Client: The target is enoyl-CoA hydratase from Trebouxiophyceae: MGFTSVAVSVDGLVGHLELNRPQKGNAIDQQMWLELPVALQDLLDRGARAIVLSGSGKNFCAGIDLDSLISQVGPVNGSGEDGGCPGRDRHKFRQFVFVLQDAMSAFEACPVPVIAAVAGHCIGAGIDMITACDIRLATAAANFSVKEADLGIVADMGTLQRLPSLVGHGMAAELALTARSFSGTEAQAMHLVSQIYADRDALMAAAHAMARQIAAKSPLAVVGTKRVLLYQRDHSVADGLDYVATWNAAVLPQSADFQEVFAARAEGRRPRFRPLSKL

The starting design is a 91-residue minibinder: GDEEEAREFRETMRELDRMEREVDRQFDREMAELEREFDRDLREKGLTVEEEEGYLDKEMVVWERVTAQKMAIFFAKSAARKADAARRARS

The two are predicted to dock like this:
């Protein structure tokens, strides 16, 4: 698959998706937001059971590409090439926002876990992206900001919906309303990230090790765990308990993965799990 | 007259395009310089957390300045287009 704004690779059962506009801080332009869902599907098609998401070069992501943002706020109403109808102009802008949202939501919708590994800047849409991932790791020096308010923009790609469940409503409000910068160290303290590392090399080694640990488990159990956690986010504990009971009733009896775990233990070997079925 | 104003509009737009290209080149130069300094220090002595944070702060200053410059150019272009549209409507 020929990508220009991202790079993809698979090593064993671990996929790696790399934002690849380092000369622009990996800012998200049109090519990138169109490529992201396709790149995730390509990694799945190539057998990835866990995915590491990172930025090429020093930074993770500096937000949406500035030239792309400028082009979307466009000429004054009634003066552009699509002009003369504010309703149609506003409808087109709303559809553009949905495309951006879909690119971020692809990480959440991905059946396998996605681990975001953040070094350098993670600004604006970068936070929208990592909050859609399952796991977040960072360097201690990483720099985060929910920057949109400084630009007169309401964050509209997912941060305001996903950040509160990660850091709590009060902390999310402070970060989004002040647009203040915060370090990887503070991000760990507020639970936006689960672990921090001294530098990019340590971060990447740890992200790949964690992905390998996940990829060594039953794919059915890993996919199901991600789905149940996401289901629980929007439902009561009682509903979530009913959901996972039904999930396991459908999957666990006579499970090939369950049987393989115990067959491998009896033989003193690592379990080998079948690939997930393709549709 | 009318043709003189149209020529002034075109000259203004060309000047704003030149300014935008210079802002882009200045951004690329400053970021490349910071990247070279970062890479050199990392290679030769490694970086403490505080030193890395310092480089990231310098990058943020550059990004914020360039954002403001590009938005100023955008609004100047928008104002020029609005004035040109008003002129054409009077013709």
């Amino acid at each position: 698959m020929g990508f220009t704004s991202v790079a993809v690779s698979v090593d064993g059962l671990v996929g790696h998706l790399e934002l690849n506009r380092p000369q622009k801080g990996n800012a998200i332009d049109q090519q990138m937001w169109l490529e992201l869902p396709v790149a995730l599907q390509d990694l799945l098609d190539r057998g990835a059971r866990a995915i590491v998401l990172s930025g090429s070069g020093k930074n993770f992501c500096a937000g949406i590409d500035l030239d792309s943002l400028i082009s979307q706020v466009g000429p004054v109403n009634g003066s552009g090439e699509d002009g003369g109808c504010p309703g149609r102009d506003r409808h087109k802008f709303r559809q553009f926002v949905f495309v951006l949202q879909d690119a971020m939501s692809a990480f959440e919708a991905c059946p396998v876990p996605v681990i975001a590994a953040v070094a350098g800047h993670c600004i604006g849409a970068g936070i929208d992206m990592i909050t859609a991932c399952d796991i977040r790791l960072a360097t201690a020096a990483a720099n985060f900001s929910v920057k949109e308010a400084d630009l007169g923009i309401v964050a509209d790609m997912g941060t305001l919906q996903r950040l509160p469940s990660l850091v709590g409503h009060g902390m999310a409000a402070e970060l989004a309303l002040t647009a203040r910068s915060f370090s990887g160290t503070e991000a760990q303290a507020m639970h936006l990230v689960s672990q921090i590392y001294a530098d990019r090399d340590a971060l990447m080694a740890a992200a790949h090790a964690m992905a390998r640990q996940i990829a060594a488990k039953s794919p059915l159990a890993v996919v199901g765990t991600k789905r149940v956690l996401l289901y629980q986010r929007d439902h009561s504990v009682a509903d979530g308990l009913d959901y996972v009971a039904t999930w396991n009733a459908a999957v666990l009896p006579q499970s090939a993965d369950f049987q393989e775990v115990f067959a491998a233990r009896a033989e003193g070997r690592r379990p080998r799990f079948r690939p997930l079925s393709k549709l | 007259g009318d043709e003189e104003e149209a020529r002034e509009f075109r000259e203004t737009m060309r000047e704003l395009d030149r300014m935008e290209r210079e802002v882009d080149r200045q951004f690329d130069r400053e970021m490349a310089e910071l990247e070279r300094e970062f890479d050199r220090d990392l290679r030769e002595k490694g970086l403490t957390v505080e030193e890395e944070e310092g480089y990231l702060d310098k990058e943020m200053v550059v990004w914020e300045r360039v954002t403001a410059q590009k938005m100023a150019i955008f609004f100047a272009k928008s104002a020029a287009r609005k004035a040109d549209a008003a002129r054409r409507a009077r013709s």

Where do they meet?

Consultant: The site spans target loops around K24, K58 and A141, strand residues H121 and I123, and a helical stretch from L66 to G74. The binder's second helix makes most of the contacts, with support from its first. All structures and effects on binding here are computational predictions, not measurements.

Client: Call the best design at each step the parent sequence. Does the L56F, E59H variant bind more tightly than the parent sequence?

Consultant: No; predicted binding is weaker. In the second helix, L56 lies against target G120 and H121, while E59 forms a salt bridge with target K58 and a hydrogen bond with H121. The variant has no reliable pose. Extra bulk or lost charge could be responsible.

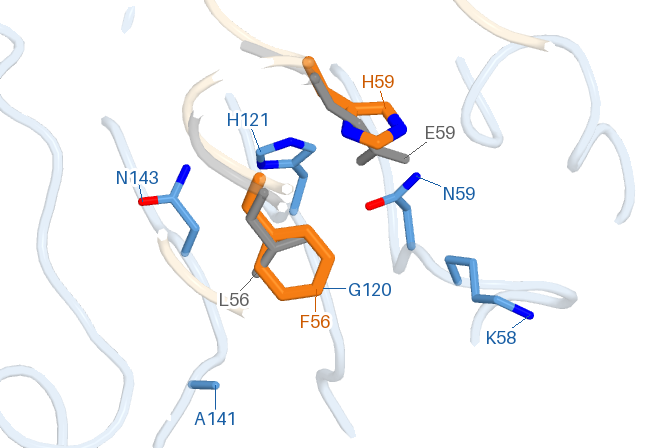
L56F and E59H near target K58, G120 and H121, with old side chains gray, new ones orange and target residues blue. These views use one predicted model apiece and draw its polar contacts as dashes; the description keeps to bonds found in a majority of the models.

Client: Tell me plainly whether E64W with S78M helps or harms binding.

Consultant: It harms predicted binding. Binder E64 pairs with target K147, though it also sits near the like-charged D150; S78, further along the second helix, has no stable contact. Tryptophan cannot keep that salt bridge, but the variant's placement is uncertain and neither replacement is isolated.

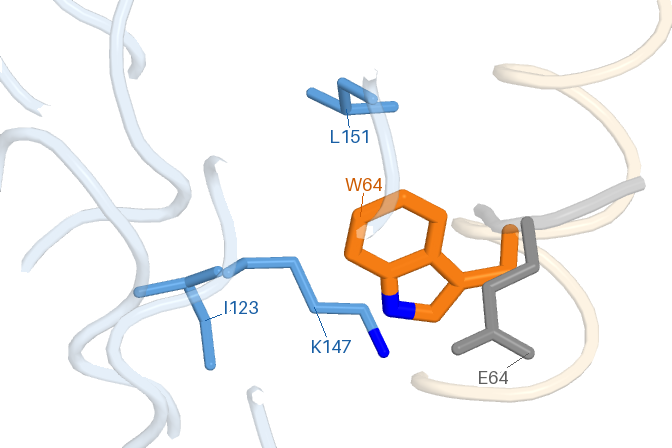
E64W beside target I123, K147 and L151.

Client: For F38L, which way does binding move, if at all?

Consultant: Downward, in the prediction. F38, in the first helix, rests against target K58. The leucine variant cannot be placed with confidence, but an aromatic face may cover lysine's hydrocarbon stem better than a smaller, branched group.

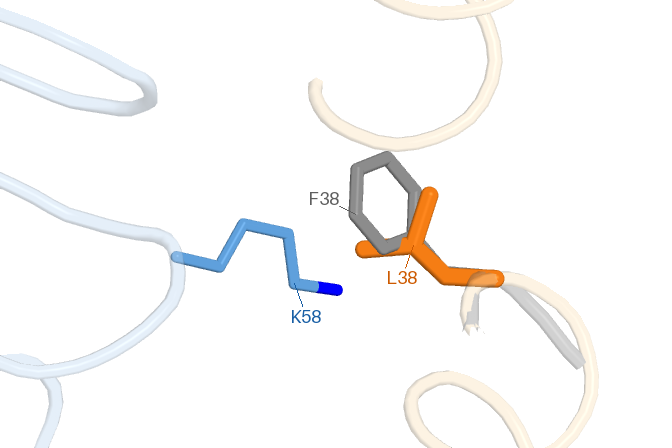
F38L laid onto the parent sequence's pose, beside target K58.

Client: Might F38A make this a weaker binder?

Consultant: Yes, it is predicted to be weaker. Only a methyl group remains where the ring meets target K58, and again no dependable pose emerges. Being nonpolar is apparently not enough here.

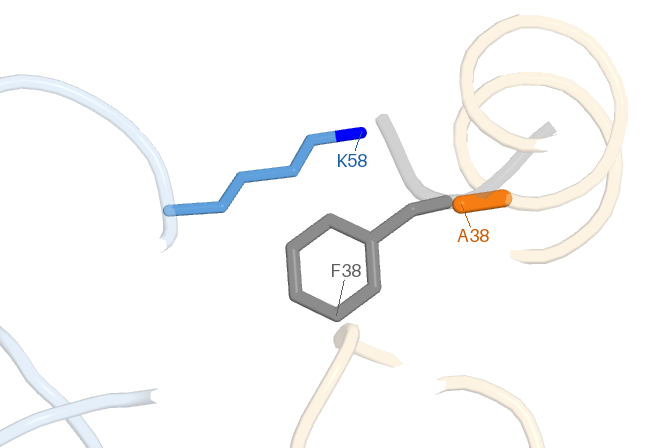
F38A next to target K58.

Client: What do D24S and W63F together do to affinity?

Consultant: They reduce the expected affinity. D24 in the first helix has no steady partner, whereas W63 in the second sits against target A62 and H121. A smaller ring may fill that space poorly, though the paired replacements and an unresolved pose leave the cause open.

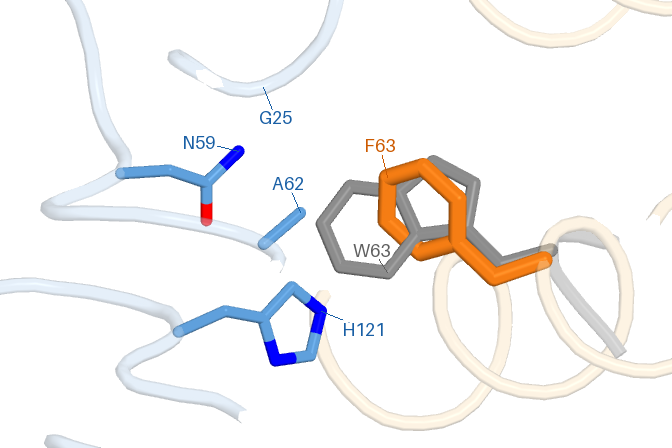
W63F among target G25, N59, A62 and H121.

Client: True or false: E53Q strengthens binding.

Consultant: True, predicted binding improves greatly, and E53Q enters the parent sequence. Both side chains touch target A141 from the second helix. Elsewhere, binder E59 moves its hydrogen bond from target H121 to N59. A neutral amide may be easier to bury against alanine than a charged carboxylate, but the contacts alone do not explain so large a gain.

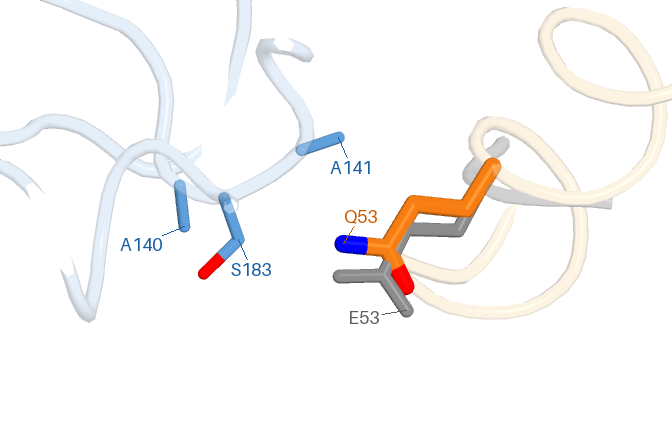
E53Q near target A140, A141 and S183.

Client: With K58R and V66Y in the binder, is binding tighter than for the parent sequence?

Consultant: Yes, modelled binding is tighter, and both carry forward. Binder position 58 has no lasting contact as lysine or arginine. V66 has none either, but Y66 reaches from the second helix to target L66. Laying a ring against that leucine plausibly helps, although this step does not separate the two replacements.

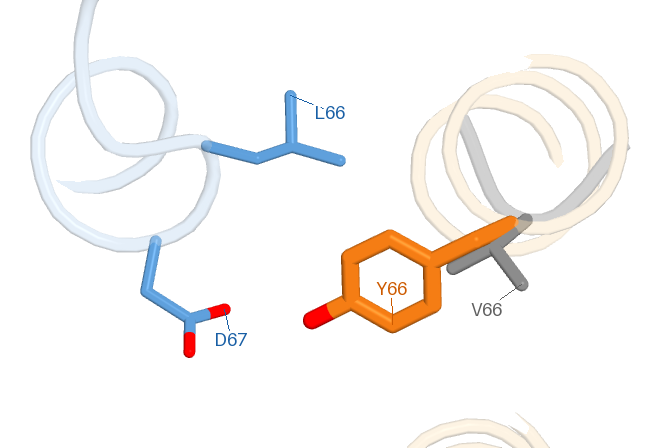
Binder V66Y beside target L66 and D67.

Client: Does F38A help or harm in this new parent sequence?

Consultant: It harms computed binding. Alanine only grazes target K58, and binder L56 loses its contact with that lysine too. This suggests that the ring helps hold the lysine where other binder residues can meet it.

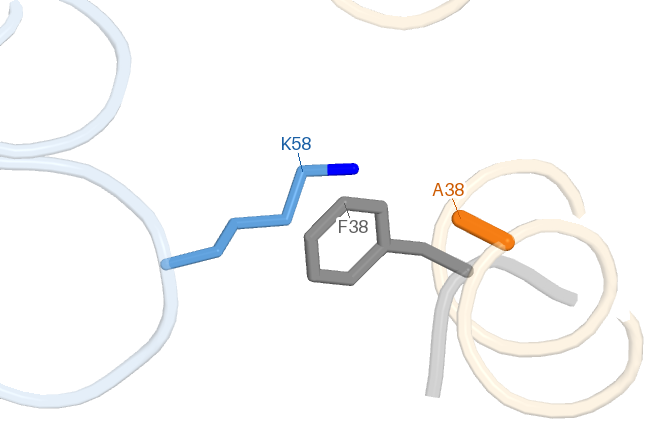
F38A and target K58.

Client: For M71L, what is the direction of any change?

Consultant: There is essentially none predicted, so M71 stays. This second-helix methionine leans on target I70, while leucine instead brushes target L66 and L151. That particular contact with I70 seems dispensable.

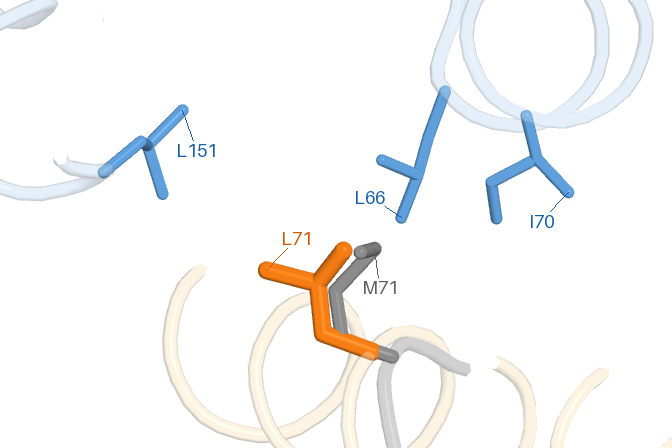
M71L among target L66, I70 and L151.

Client: I wonder whether E35N with E59D makes a weaker binder.

Consultant: Not weaker; it is predicted to be stronger, and both join the parent sequence. In the first helix, E35 has no steady contact, but N35 hydrogen-bonds to target K58. D59 keeps glutamate's links to target K58, N59 and H121, and now also nestles against the lysine.

Target R200 gains contact with binder F38 and a salt bridge with E52, while binder M60 leaves target H121. The shorter side chains may fit more closely around the lysine, but neither can take the credit alone.

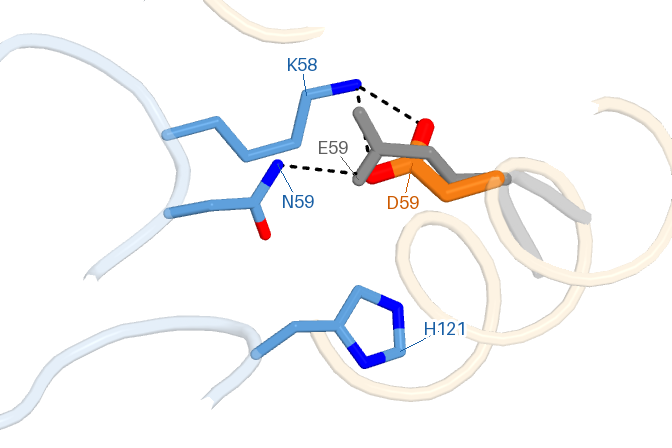
E59D with target K58, N59 and H121.

Client: What does F74V do to affinity?

Consultant: It leaves predicted affinity about the same, so F74 remains. Late in the second helix, the ring spans target I70, V73 and G74. Valine reaches only I70, and binder M60 regains target H121. Broad coverage at this end appears to add little.

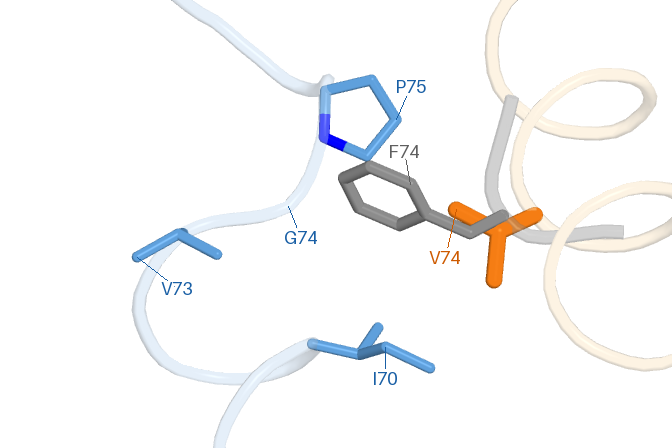
F74V near target I70, V73 and G74.

Client: True or false: E52D with W63R strengthens binding.

Consultant: False; modelled binding gets weaker. D52 preserves the contact with target A141 and the salt bridge to R200. R63 keeps target A62 but loses tryptophan's contacts with N59 and H121. Packing also shifts elsewhere: binder V49 leaves target A140, and binder L34 gains packing against target K58 as D59 loses it. The likelier cause is exchanging a broad ring for a flexible, charged chain, though E52D could contribute.

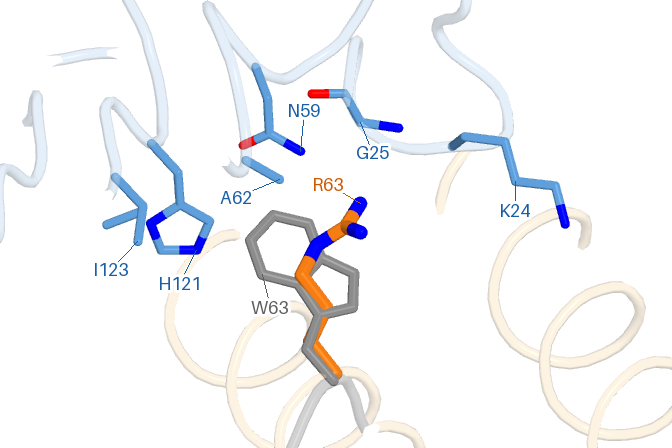
W63R near target N59, A62 and H121.

Client: Does the D28E, R81I variant bind more tightly than the parent sequence?

Consultant: No, predicted binding is essentially unchanged, and neither is kept. Either acid at first-helix position 28 forms a salt bridge with target K24, so its length seems unimportant. R81 has no regular partner, and I81 only skims target P75, which binder F74 now also touches, with no evident benefit.

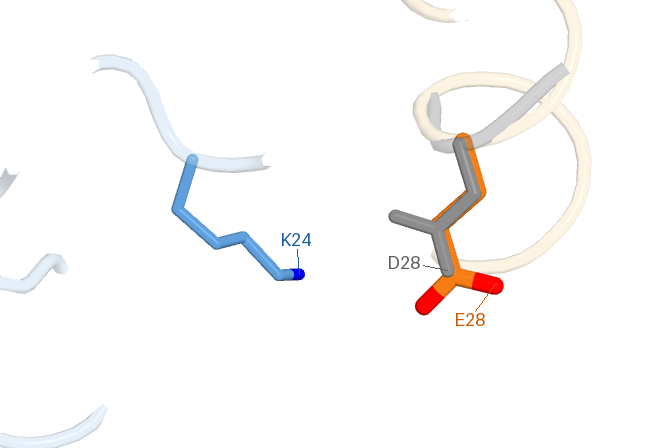
D28E beside target K24.

Client: Plainly, do Q53R and L56I help or harm?

Consultant: Together they harm predicted binding. R53 still touches target A141 and adds hydrogen bonds to the backbone of A141 and A142. I56 retains target G120 and H121 but trades K58 for N143. Meanwhile binder W63 exchanges target N59 and H121 for K24, and V49 loses target A140. Isoleucine's branching near the backbone may unsettle this packing, but either replacement could be at fault.

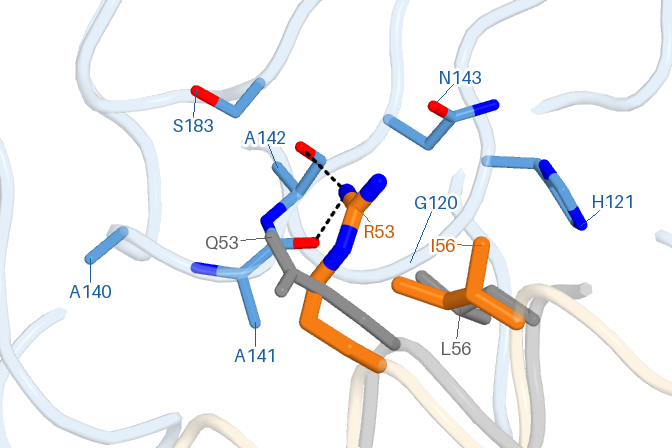
L56I and Q53R near target H121, A141, A142 and N143.

Client: For L56T alone, which way does binding go, if anywhere?

Consultant: Downward: computed binding deteriorates. Threonine touches target H121 and N143 but gives up leucine's contacts with K58 and G120 and its backbone hydrogen bond with H121. Binder W63 shifts partners as in the previous step. Since threonine and isoleucine both branch near the backbone, I infer that leucine's shape matters as well as its nonpolar character.

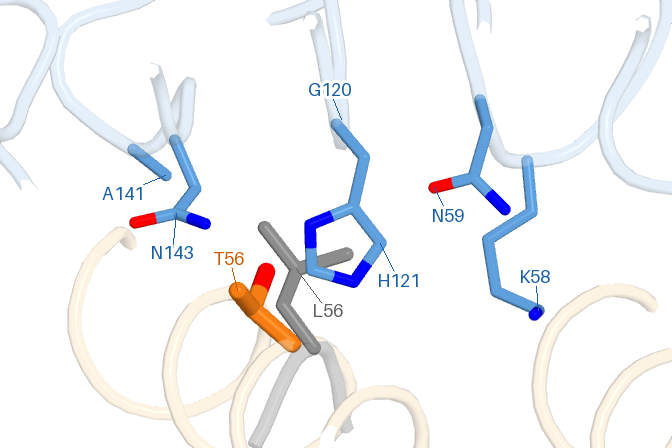
L56T among target K58, G120, H121 and N143.

Client: Would F38Q with Q53V make the binder weaker?

Consultant: Yes, far weaker by prediction. Q38 hydrogen-bonds to target K58 but lacks the ring's packing against K58 and R200, while V53 still meets target A141. Binder E52 loses its salt bridge, and L56 and D59 no longer press against the lysine. Losing the ring fits the other results at position 38, though valine, which suits helices poorly, may add to the damage.

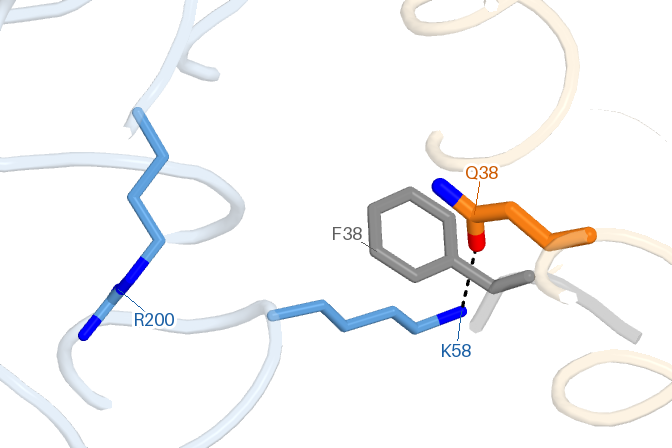
F38Q beside target K58 and R200.

Client: Which design is best overall?

Consultant: The one carrying E35N, E53Q, K58R, E59D and V66Y. It has a confidently modelled interface and is predicted to bind far better than the start: GDEEEAREFRETMRELDRMEREVDRQFDREMAELNREFDRDLREKGLTVEEEQGYLDRDMVVWERYTAQKMAIFFAKSAARKADAARRARS

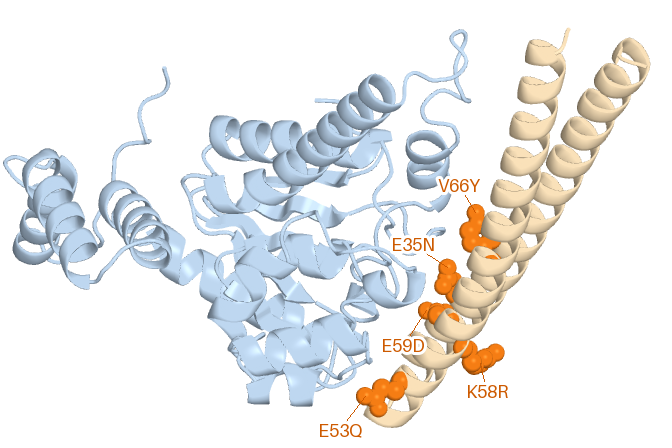
The final complex, with the target pale blue, the binder pale orange and side chains that differ from the start as orange spheres.

Client: So what does this target want from a binder?

Consultant: The predictions favor close packing around target K58 and H121. The clearest preferences are for phenylalanine at binder position 38, leucine at 56, and glutamine over glutamate at 53, facing target A141. Paired replacements also support tryptophan at 63, asparagine at 35 with aspartate at 59 around target K58, and tyrosine at 66 against target L66. Acids at binder positions 28, 52 and 64 complement target K24, R200 and K147, though their individual worth is not isolated.

Binder positions 71 and 74 tolerate leucine and valine respectively, and 28 appears to accept either acid. The predictions argue against removing the ring at 38 or putting threonine at 56 and, less directly, against other shapes at 56, a smaller or charged residue at 63, or losing the acids at 59 and 64. Extra hydrogen bonds do not appear to make up for disturbed central packing.